# Mutating a minibinder against a DUF3240 domain-containing protein

The target was a DUF3240 domain-containing protein from Pseudomonadota.

Target sequence: MSLVQLILVAPANLEETLAEYLLAHPEWGGAFTLLHVEGRGSREHALTPQEQVRGRVARTQFQVVLEADAASHLLAELKLAFPKRDVAWWLTPVLDFGRLA

Starting binder sequence: GPLTREERAAYRALGRRIFRAIKAVLQKEFPNARFVSAAQPDDDDESGYVLRIIMFDGDKVYIADFKI

Co-folded model of the target and the binder:
Amino acid sequence: MSLVQLILVAPANLEETLAEYLLAHPEWGGAFTLLHVEGRGSREHALTPQEQVRGRVARTQFQVVLEADAASHLLAELKLAFPKRDVAWWLTPVLDFGRLA
Amino acid sequence: GPLTREERAAYRALGRRIFRAIKAVLQKEFPNARFVSAAQPDDDDESGYVLRIIMFDGDKVYIADFKI
């Protein structure tokens, strides 16, 4: 079994719903951290002239450490629950994880 | 205008109430099914929410959407 970090970058208006969804799903313990971030890059992603001029899109990034198999299960469920949402995800390996207390 | 934090919380609370009621009925007919839900802002109507309920029964997946 291996640990990964699941990253989710979601539109700011989905923050509360996604947080509630993650907290309600016990297979990974309901724990995460989040960051308020700005995205840049694709002009098709930023469709308004103002967004294209500013080049910034407000996003919320969620970070969850869990077993790789649990991450696959969670991602499959998220694809069913939020299929039309612009949520980017990726996985990074985690060598070790713990609490100091 | 945009929904307030309190209005968004009220929509999520309404979603949880509807989900619990629907699950209670369906669980009797599908005793081994697992249920999840998500109450989320309506992409097409900034003043409203959509509740998605998903039932997993063996290898089968059933989805229902409710405008709330």
């Amino acid at each position: 079994m291996s640990l990964v970090q699941l990253i989710l970058v979601a539109p700011a208006n989905l923050e509360e719903t996604l947080a509630e969804y993650l907290l309600a799903h016990p297979e990974w313990g309901g724990a995460f951290t989040l960051l308020h971030v700005e995205g840049r890059g694709s002009r098709e992603h930023a469709l308004t002239p103002q967004e294209q001029v500013r080049g910034r899109v407000a996003r919320t990034q969620f970070q969850v450490v869990l077993e790789a198999d649990a991450a696959s299960h969670l991602l499959a469920e998220l694809k069913l629950a939020f299929p039309k949402r612009d949520v980017a995800w990726w996985l990074t390996p985690v060598l070790d994880f713990g609490r100091l207390a | 205008g945009p929904l307030t934090r309190e209005e968004r919380a009220a929509y999520r609370a309404l979603g949880r109430r509807i989900f619990r009621a629907i699950k209670a009925v369906l669980q009797k007919e599908f005793p081994n099914a697992r249920f999840v839900s998500a109450a989320q802002p309506d992409d097409d109507d900034e003043s409203g929410y959509v509740l998605r309920i998903i039932m997993f029964d063996g290898d089968k997946v059933y989805i229902a959407d409710f405008k709330i």

All structures and binding effects described here were computed, and none was measured.

## 1. Y49G

Y49, on the binder's second strand, only grazed the target's T17. Replacing it with glycine was predicted to weaken binding greatly, and the starting design remained the parent sequence.

The mutant could not be placed on the target with confidence. So marginal a contact does not explain a loss this large. Glycine is a poor strand former, and removing the ring may have undermined the binder's own structure.

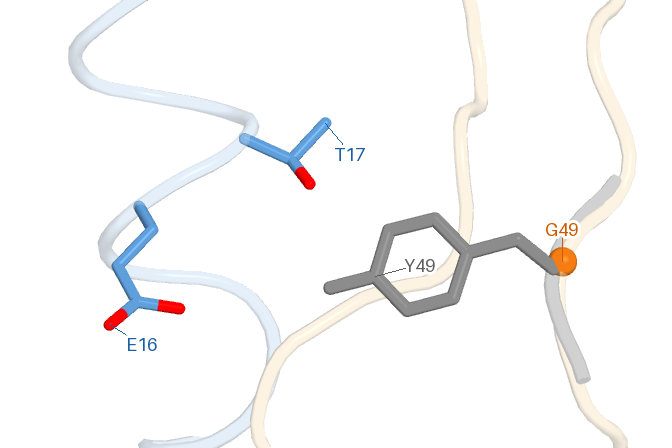
Y49G overlaid on the parent's pose near target E16 and T17, with the old side chain in gray, the new residue in orange and target residues in blue. Each close-up shows one of several predicted models, with close polar atoms joined by dashes; some don't hold up in repeat predictions, and the text doesn't count them.

## 2. I54M

Also on the second strand, I54 rested against L80 and A81 in a target helix. Methionine here was predicted to strengthen binding substantially, and this mutant became the parent sequence.

M54 touched the same residues, so the gain did not come from an obvious new partner. Methionine is hydrophobic like isoleucine, but longer, unbranched and more flexible, and it probably settled more snugly against this nonpolar patch.

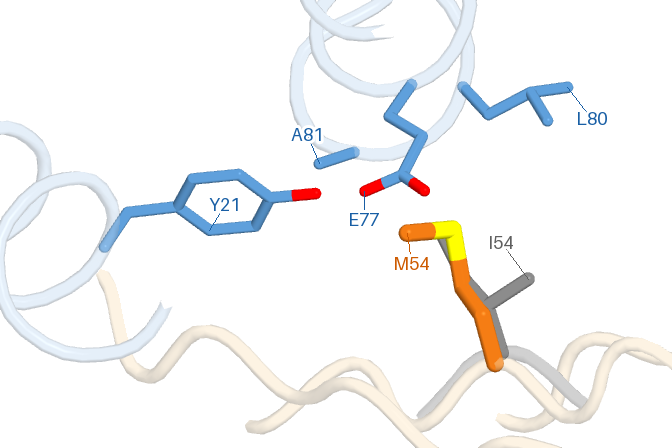
I54M with target residues Y21, E77, L80 and A81.

## 3. V36M

V36, on the binder's first strand, lay against the target's Y21 and H25. Predicted binding was essentially unchanged with methionine in its place, so the mutation was not kept.

M36 held those contacts and also reached target A24. Elsewhere, binder Q40 picked up packing with target R85, and binder M54 with target Y21. Valine apparently covered this spot well enough, and touching more surface brought no net benefit.

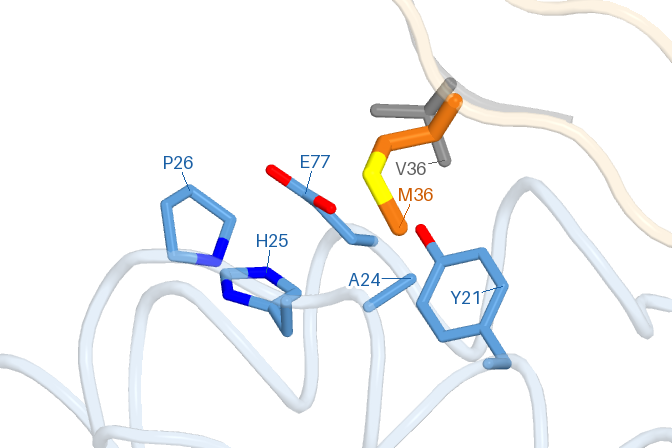
V36M beside the target's Y21, A24, H25, P26 and E77.

## 4. F66L

F66 sat on the binder's third strand and had no consistent contact with the target. Changing it to leucine was predicted to make little difference to binding, and the parent sequence stayed as it was.

L66 was likewise clear of the target. Leucine presumably preserved enough hydrophobic bulk for whatever role this position played within the binder.

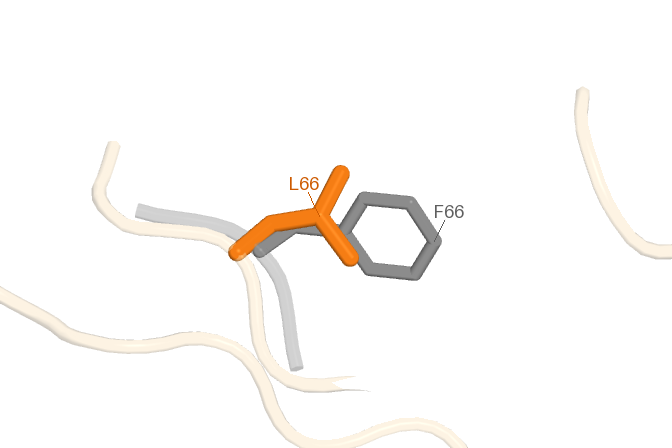
F66L, with no target residue near enough to be drawn.

## 5. F56H

The ring of F56, on the binder's second strand, leaned on target E77 and L80. The histidine mutant was predicted to bind more weakly and was dropped.

H56 hardly reached either residue, although binder Q40 gained packing against target R85. Histidine is smaller and more polar than phenylalanine, so it was probably a poorer cover for the leucine and the nonpolar stem of the glutamate.

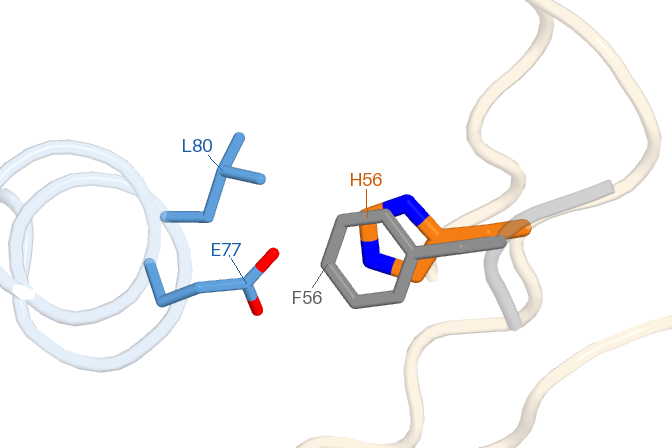
F56H next to target E77 and L80.

## 6. Q40D

Q40, on the binder's first strand, packed against target T17 and F82 and hydrogen-bonded to R85 and the backbone of A81. With aspartate there, the prediction was for much weaker binding, and the parent sequence was retained.

D40 formed a salt bridge with target R85 but lost the packing and the backbone bond. Binder M54 gained contact with target Y21, while the binder's R12 and D43 lost their salt bridges to target E16 and R85, and its R52 came away from target P83. Aspartate is shorter than glutamine and cannot donate a hydrogen bond to a backbone carbonyl. The new charge pair evidently could not replace that reach and chemistry.

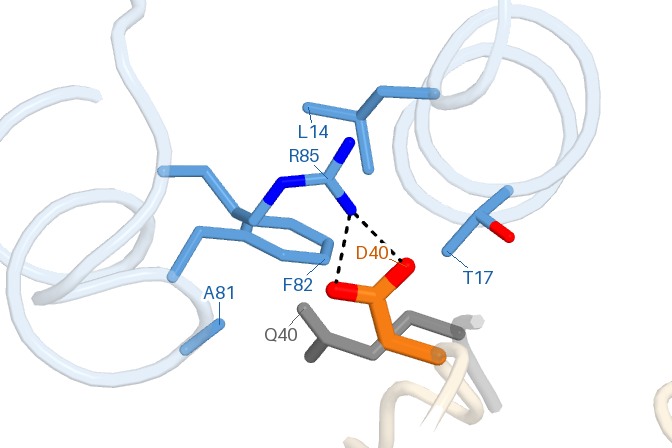
Q40D among target residues L14, T17, A81, F82 and R85.

## 7. Y49G

This mutation was now made in the background carrying M54, where binder Y49 brushed the target's E16 and T17. It was predicted to weaken binding severely and was discarded.

Once more, no reliable pose emerged. Seeing this in both backgrounds supported the idea that the tyrosine helped shape the binder, though its faint target contacts could not establish the cause.

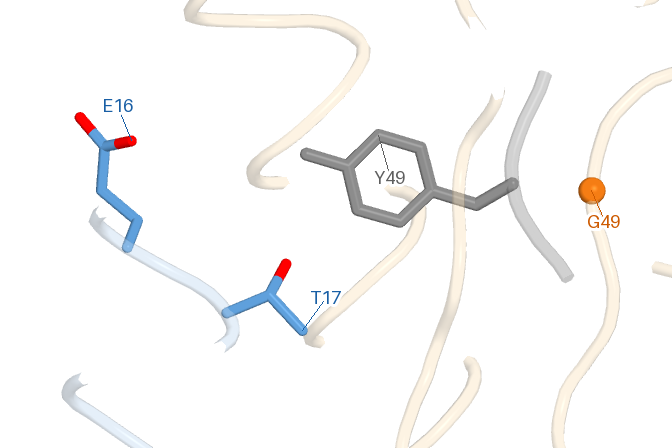
Y49G in the M54 background, with target E16 and T17.

## 8. R34Y

R34, on the binder's first strand, formed a salt bridge with target E77. A tyrosine at this position was predicted to weaken binding, so arginine stayed.

Y34 packed against E77 and hydrogen-bonded to the target's H25, E27 and E77. It had more partners than arginine but no positive charge. Beside these glutamates, neutral hydrogen bonds were probably worth less than the charge attraction they replaced.

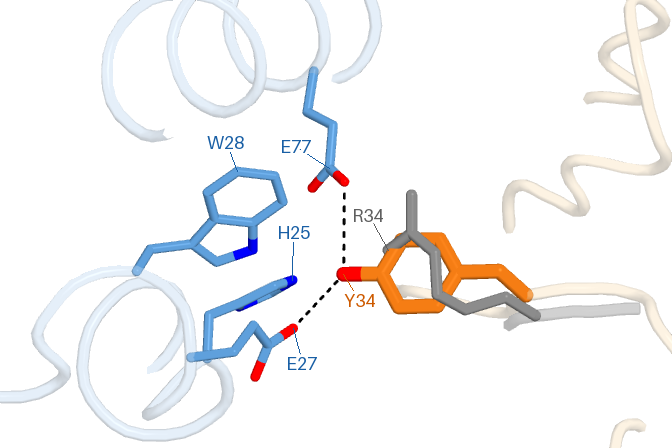
R34Y with the target's H25, E27, W28 and E77.

## 9. Q40P

Here proline replaced binder Q40, which lay against target T17 and F82 and made hydrogen bonds to R85 and the A81 backbone. A large drop in binding was predicted, and the mutant was set aside.

No dependable model of the complex resulted. Proline has no side-chain amide, and it also lacks a backbone NH and tends to distort strands. Together with Q40D, this suggested that glutamine's length and hydrogen bonding were hard to replace.

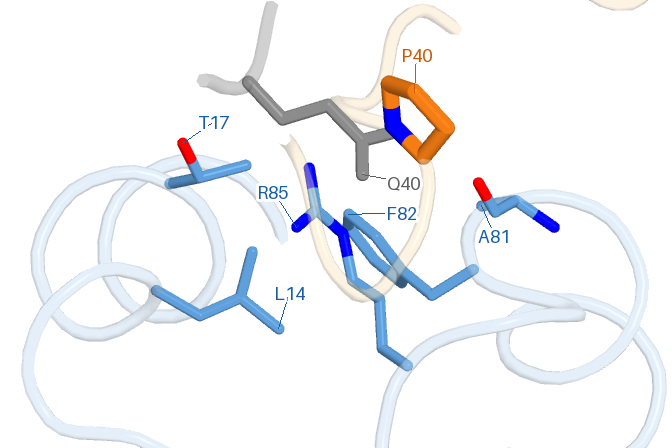
Q40P laid onto the parent's pose, near target L14, T17, A81, F82 and R85.

## 10. R12V

R12, in the binder's first helix, packed against target E16 and E20 and formed salt bridges with both. Swapping it for valine was predicted to strengthen binding. This mutant, carrying both V12 and M54, became the parent sequence.

V12 kept the packing without the charge. Nearby, binder R5 formed new salt bridges with target E15 and E16, and binder R8 gained contact with target N13, while binder R52 lost its contact with target P83. The compact valine may have let the helix settle so that its other arginines met the target better. Exposed salt bridges can also be worth little once the cost of shedding water and immobilizing a long side chain is paid.

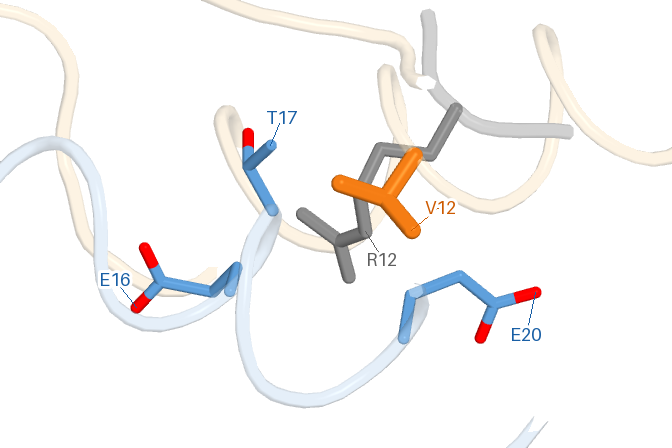
R12V facing target E16, T17 and E20.

## 11. S37K

S37, on the binder's first strand, made only glancing contact with target Y21. Lysine was predicted to weaken binding and was not carried forward.

K37 packed against target E20 and formed a salt bridge with it, so the contacts alone did not account for the loss. One possibility is that it crowded binder R16, which already paired with that glutamate.

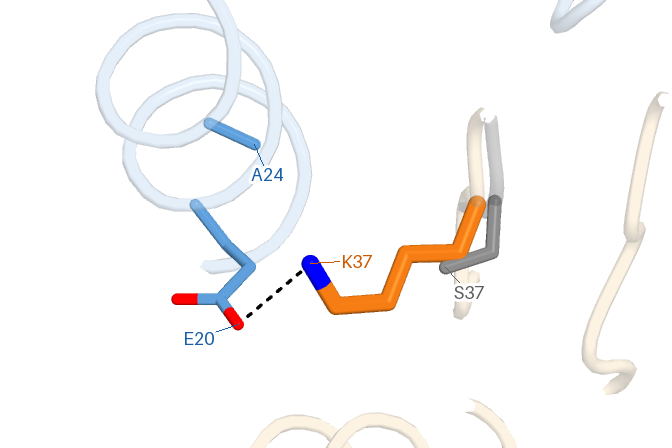
S37K near the target's E20 and A24.

## 12. D43Y

D43, in a binder loop, was paired with target R85 through a salt bridge. Predicted binding stayed about level when it became tyrosine, and the parent sequence was kept.

Y43 lay against R85 and hydrogen-bonded to both that residue and the backbone of target P83. These interactions seem to have made up for the lost salt bridge, or else the position contributed little either way.

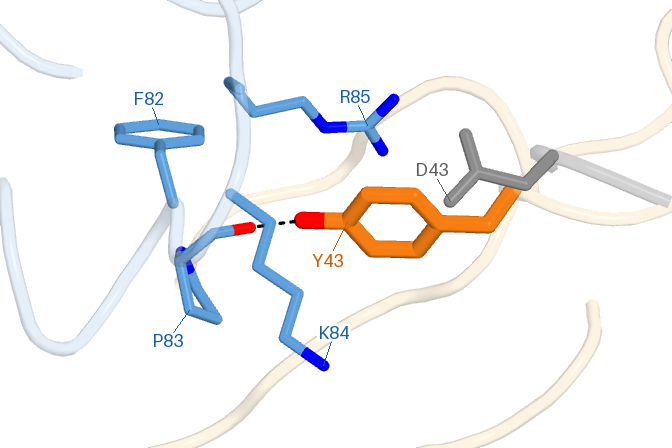
D43Y alongside target F82, P83, K84 and R85.

## 13. V36R

In the current parent sequence, binder V36 rested on target Y21. Arginine was predicted to leave binding much as it was, so it was not adopted.

R36 packed against target Y21, H25 and E77, hydrogen-bonded to H25, and formed salt bridges with E27 and E77. Binder M54 also gained contact with Y21. As with V36M, a wider reach brought no predicted advantage. Each side chain tried here touched Y21, which may have been all the position needed to do.

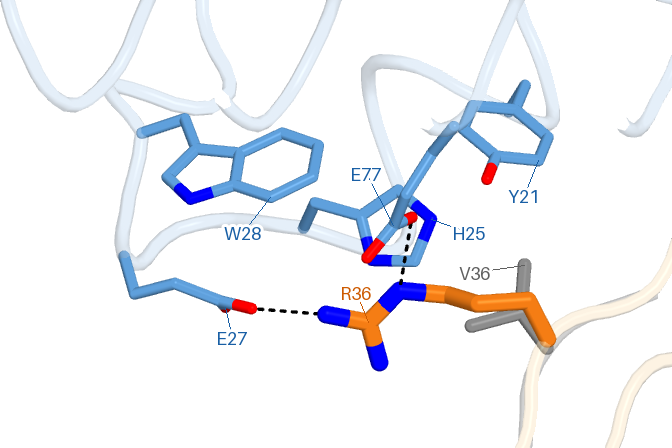
V36R with target residues Y21, H25, E27, W28 and E77.

## 14. F56I

Isoleucine was tried in place of binder F56, whose ring covered target E77 and L80. The mutation was predicted to weaken binding, and phenylalanine was retained.

I56 only skimmed E77 and no longer met L80, although binder V61 now packed against that leucine. Neither a smaller polar ring nor a branched hydrophobic group had matched phenylalanine, which pointed to a need for both size and nonpolar surface.

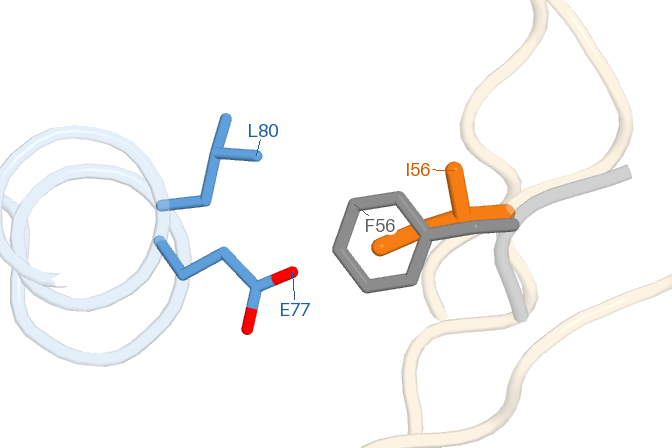
F56I beside the target's E77 and L80.

## 15. R16N

R16, in the binder's first helix, lay against target E20 and formed a salt bridge with it. No appreciable change in binding was predicted for asparagine, and the parent sequence stood.

N16 still packed against E20 and now hydrogen-bonded to it, while binder A38 gained contact with target Y21. A neutral polar partner appeared sufficient here, in contrast to the result with tyrosine at binder position 34.

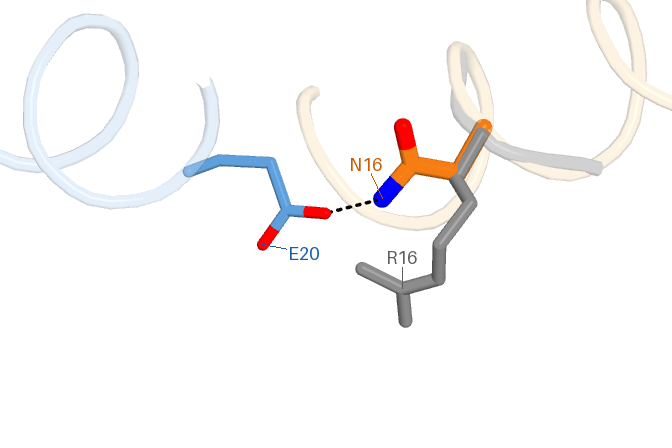
R16N opposite target E20.

## 16. A9H

A9, in the same binder helix, was only just in contact with target E16. The histidine mutant was predicted to bind about as well as the parent sequence and was not taken further.

H9 packed against E16 but formed no hydrogen bond or salt bridge with it. There was evidently room for a ring, though resting one on a charged side chain probably offered little hydrophobic burial.

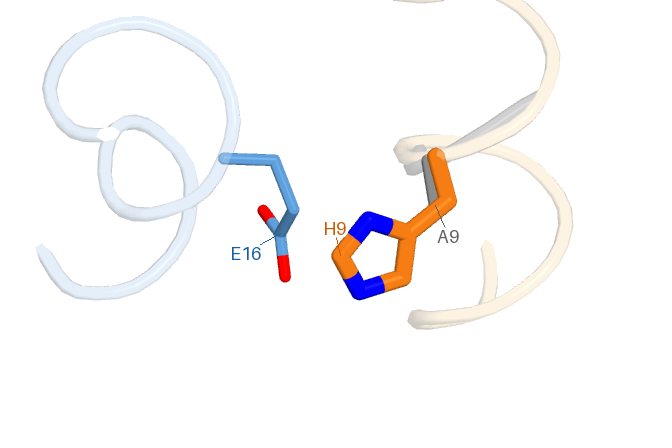
A9H next to target E16.

## 17. D43E

This mutation lengthened binder D43, the loop residue salt-bridged to target R85, by one methylene group. The predicted effect on binding was negligible, and aspartate stayed.

E43 preserved the salt bridge and added packing against R85. With aspartate, glutamate and tyrosine all faring alike, the loop seemed able to accommodate quite different ways of meeting this arginine.

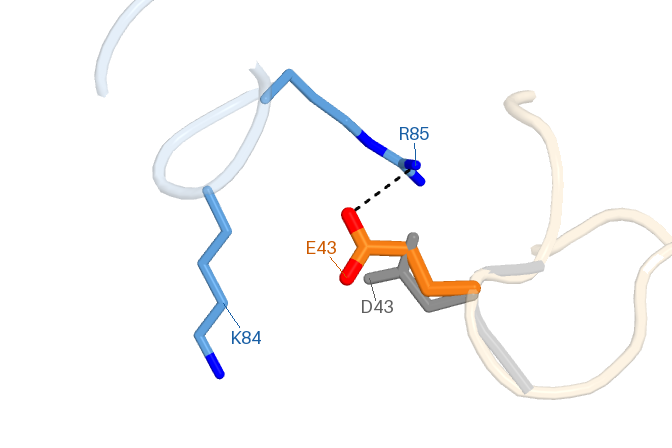
D43E with the target's K84 and R85.

## 18. R34K

Lysine replaced binder R34, the salt-bridge partner of target E77. It was predicted neither to strengthen nor to weaken binding noticeably, leaving the parent sequence unchanged.

K34 formed salt bridges with target E27 as well as E77. Since lysine was tolerated and tyrosine was not, the positive charge probably mattered more than the exact shape of the side chain.

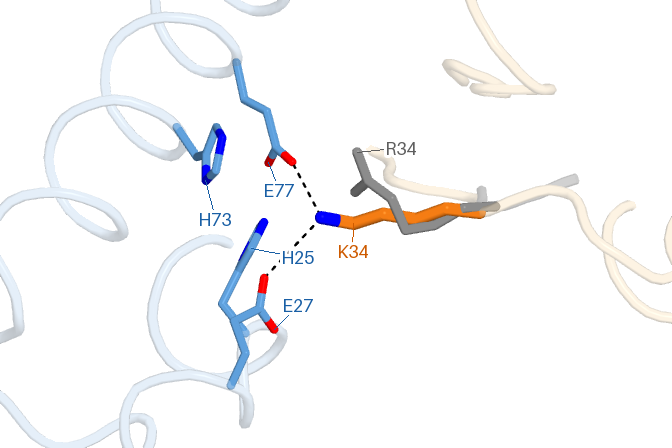
R34K near target H25, E27, H73 and E77.

## The final design

The best design carried I54M and R12V. It had a confidently modelled interface and was predicted to bind much more strongly than the starting design.

Final binder sequence: GPLTREERAAYVALGRRIFRAIKAVLQKEFPNARFVSAAQPDDDDESGYVLRIMMFDGDKVYIADFKI

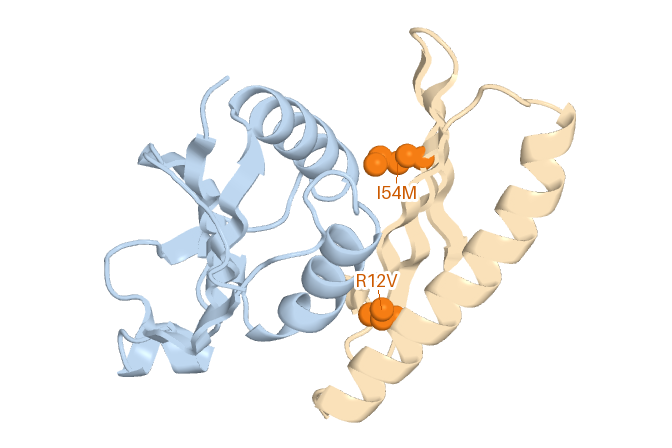
The final complex, with the target in pale blue, the binder in pale orange and the side chains of V12 and M54 as orange spheres.

## What this target wants from a binder

The predictions favored good nonpolar coverage of the target helix bearing E77, L80 and A81, with flexible methionine at binder position 54 and phenylalanine at 56. They also favored glutamine at binder position 40, where it could pack against target F82 and hydrogen-bond to R85 and the A81 backbone. Backbone hydrogen bonds from binder A39 to target T17 and binder P41 to target R85, and binder R52's bond to the target L80 backbone, also featured in the final model, but those positions were never mutated.

Charge was favored selectively. Binder position 34 did best with arginine or lysine facing target E77. Along the acidic stretch of target E15, E16 and E20, valine was preferred to arginine at binder position 12, with binder R5, R8 and R16 supplying the salt bridges. Binder positions 9, 16, 36, 43 and 66 tolerated the substitutions tried.

The predictions argued against aspartate or proline at binder position 40, smaller side chains at 56, tyrosine at 34, lysine at 37, and glycine in place of Y49, however slight that tyrosine's target contacts looked. Extra contacts alone were a poor guide, since both mutations that improved predicted binding kept the packing partners their positions already had.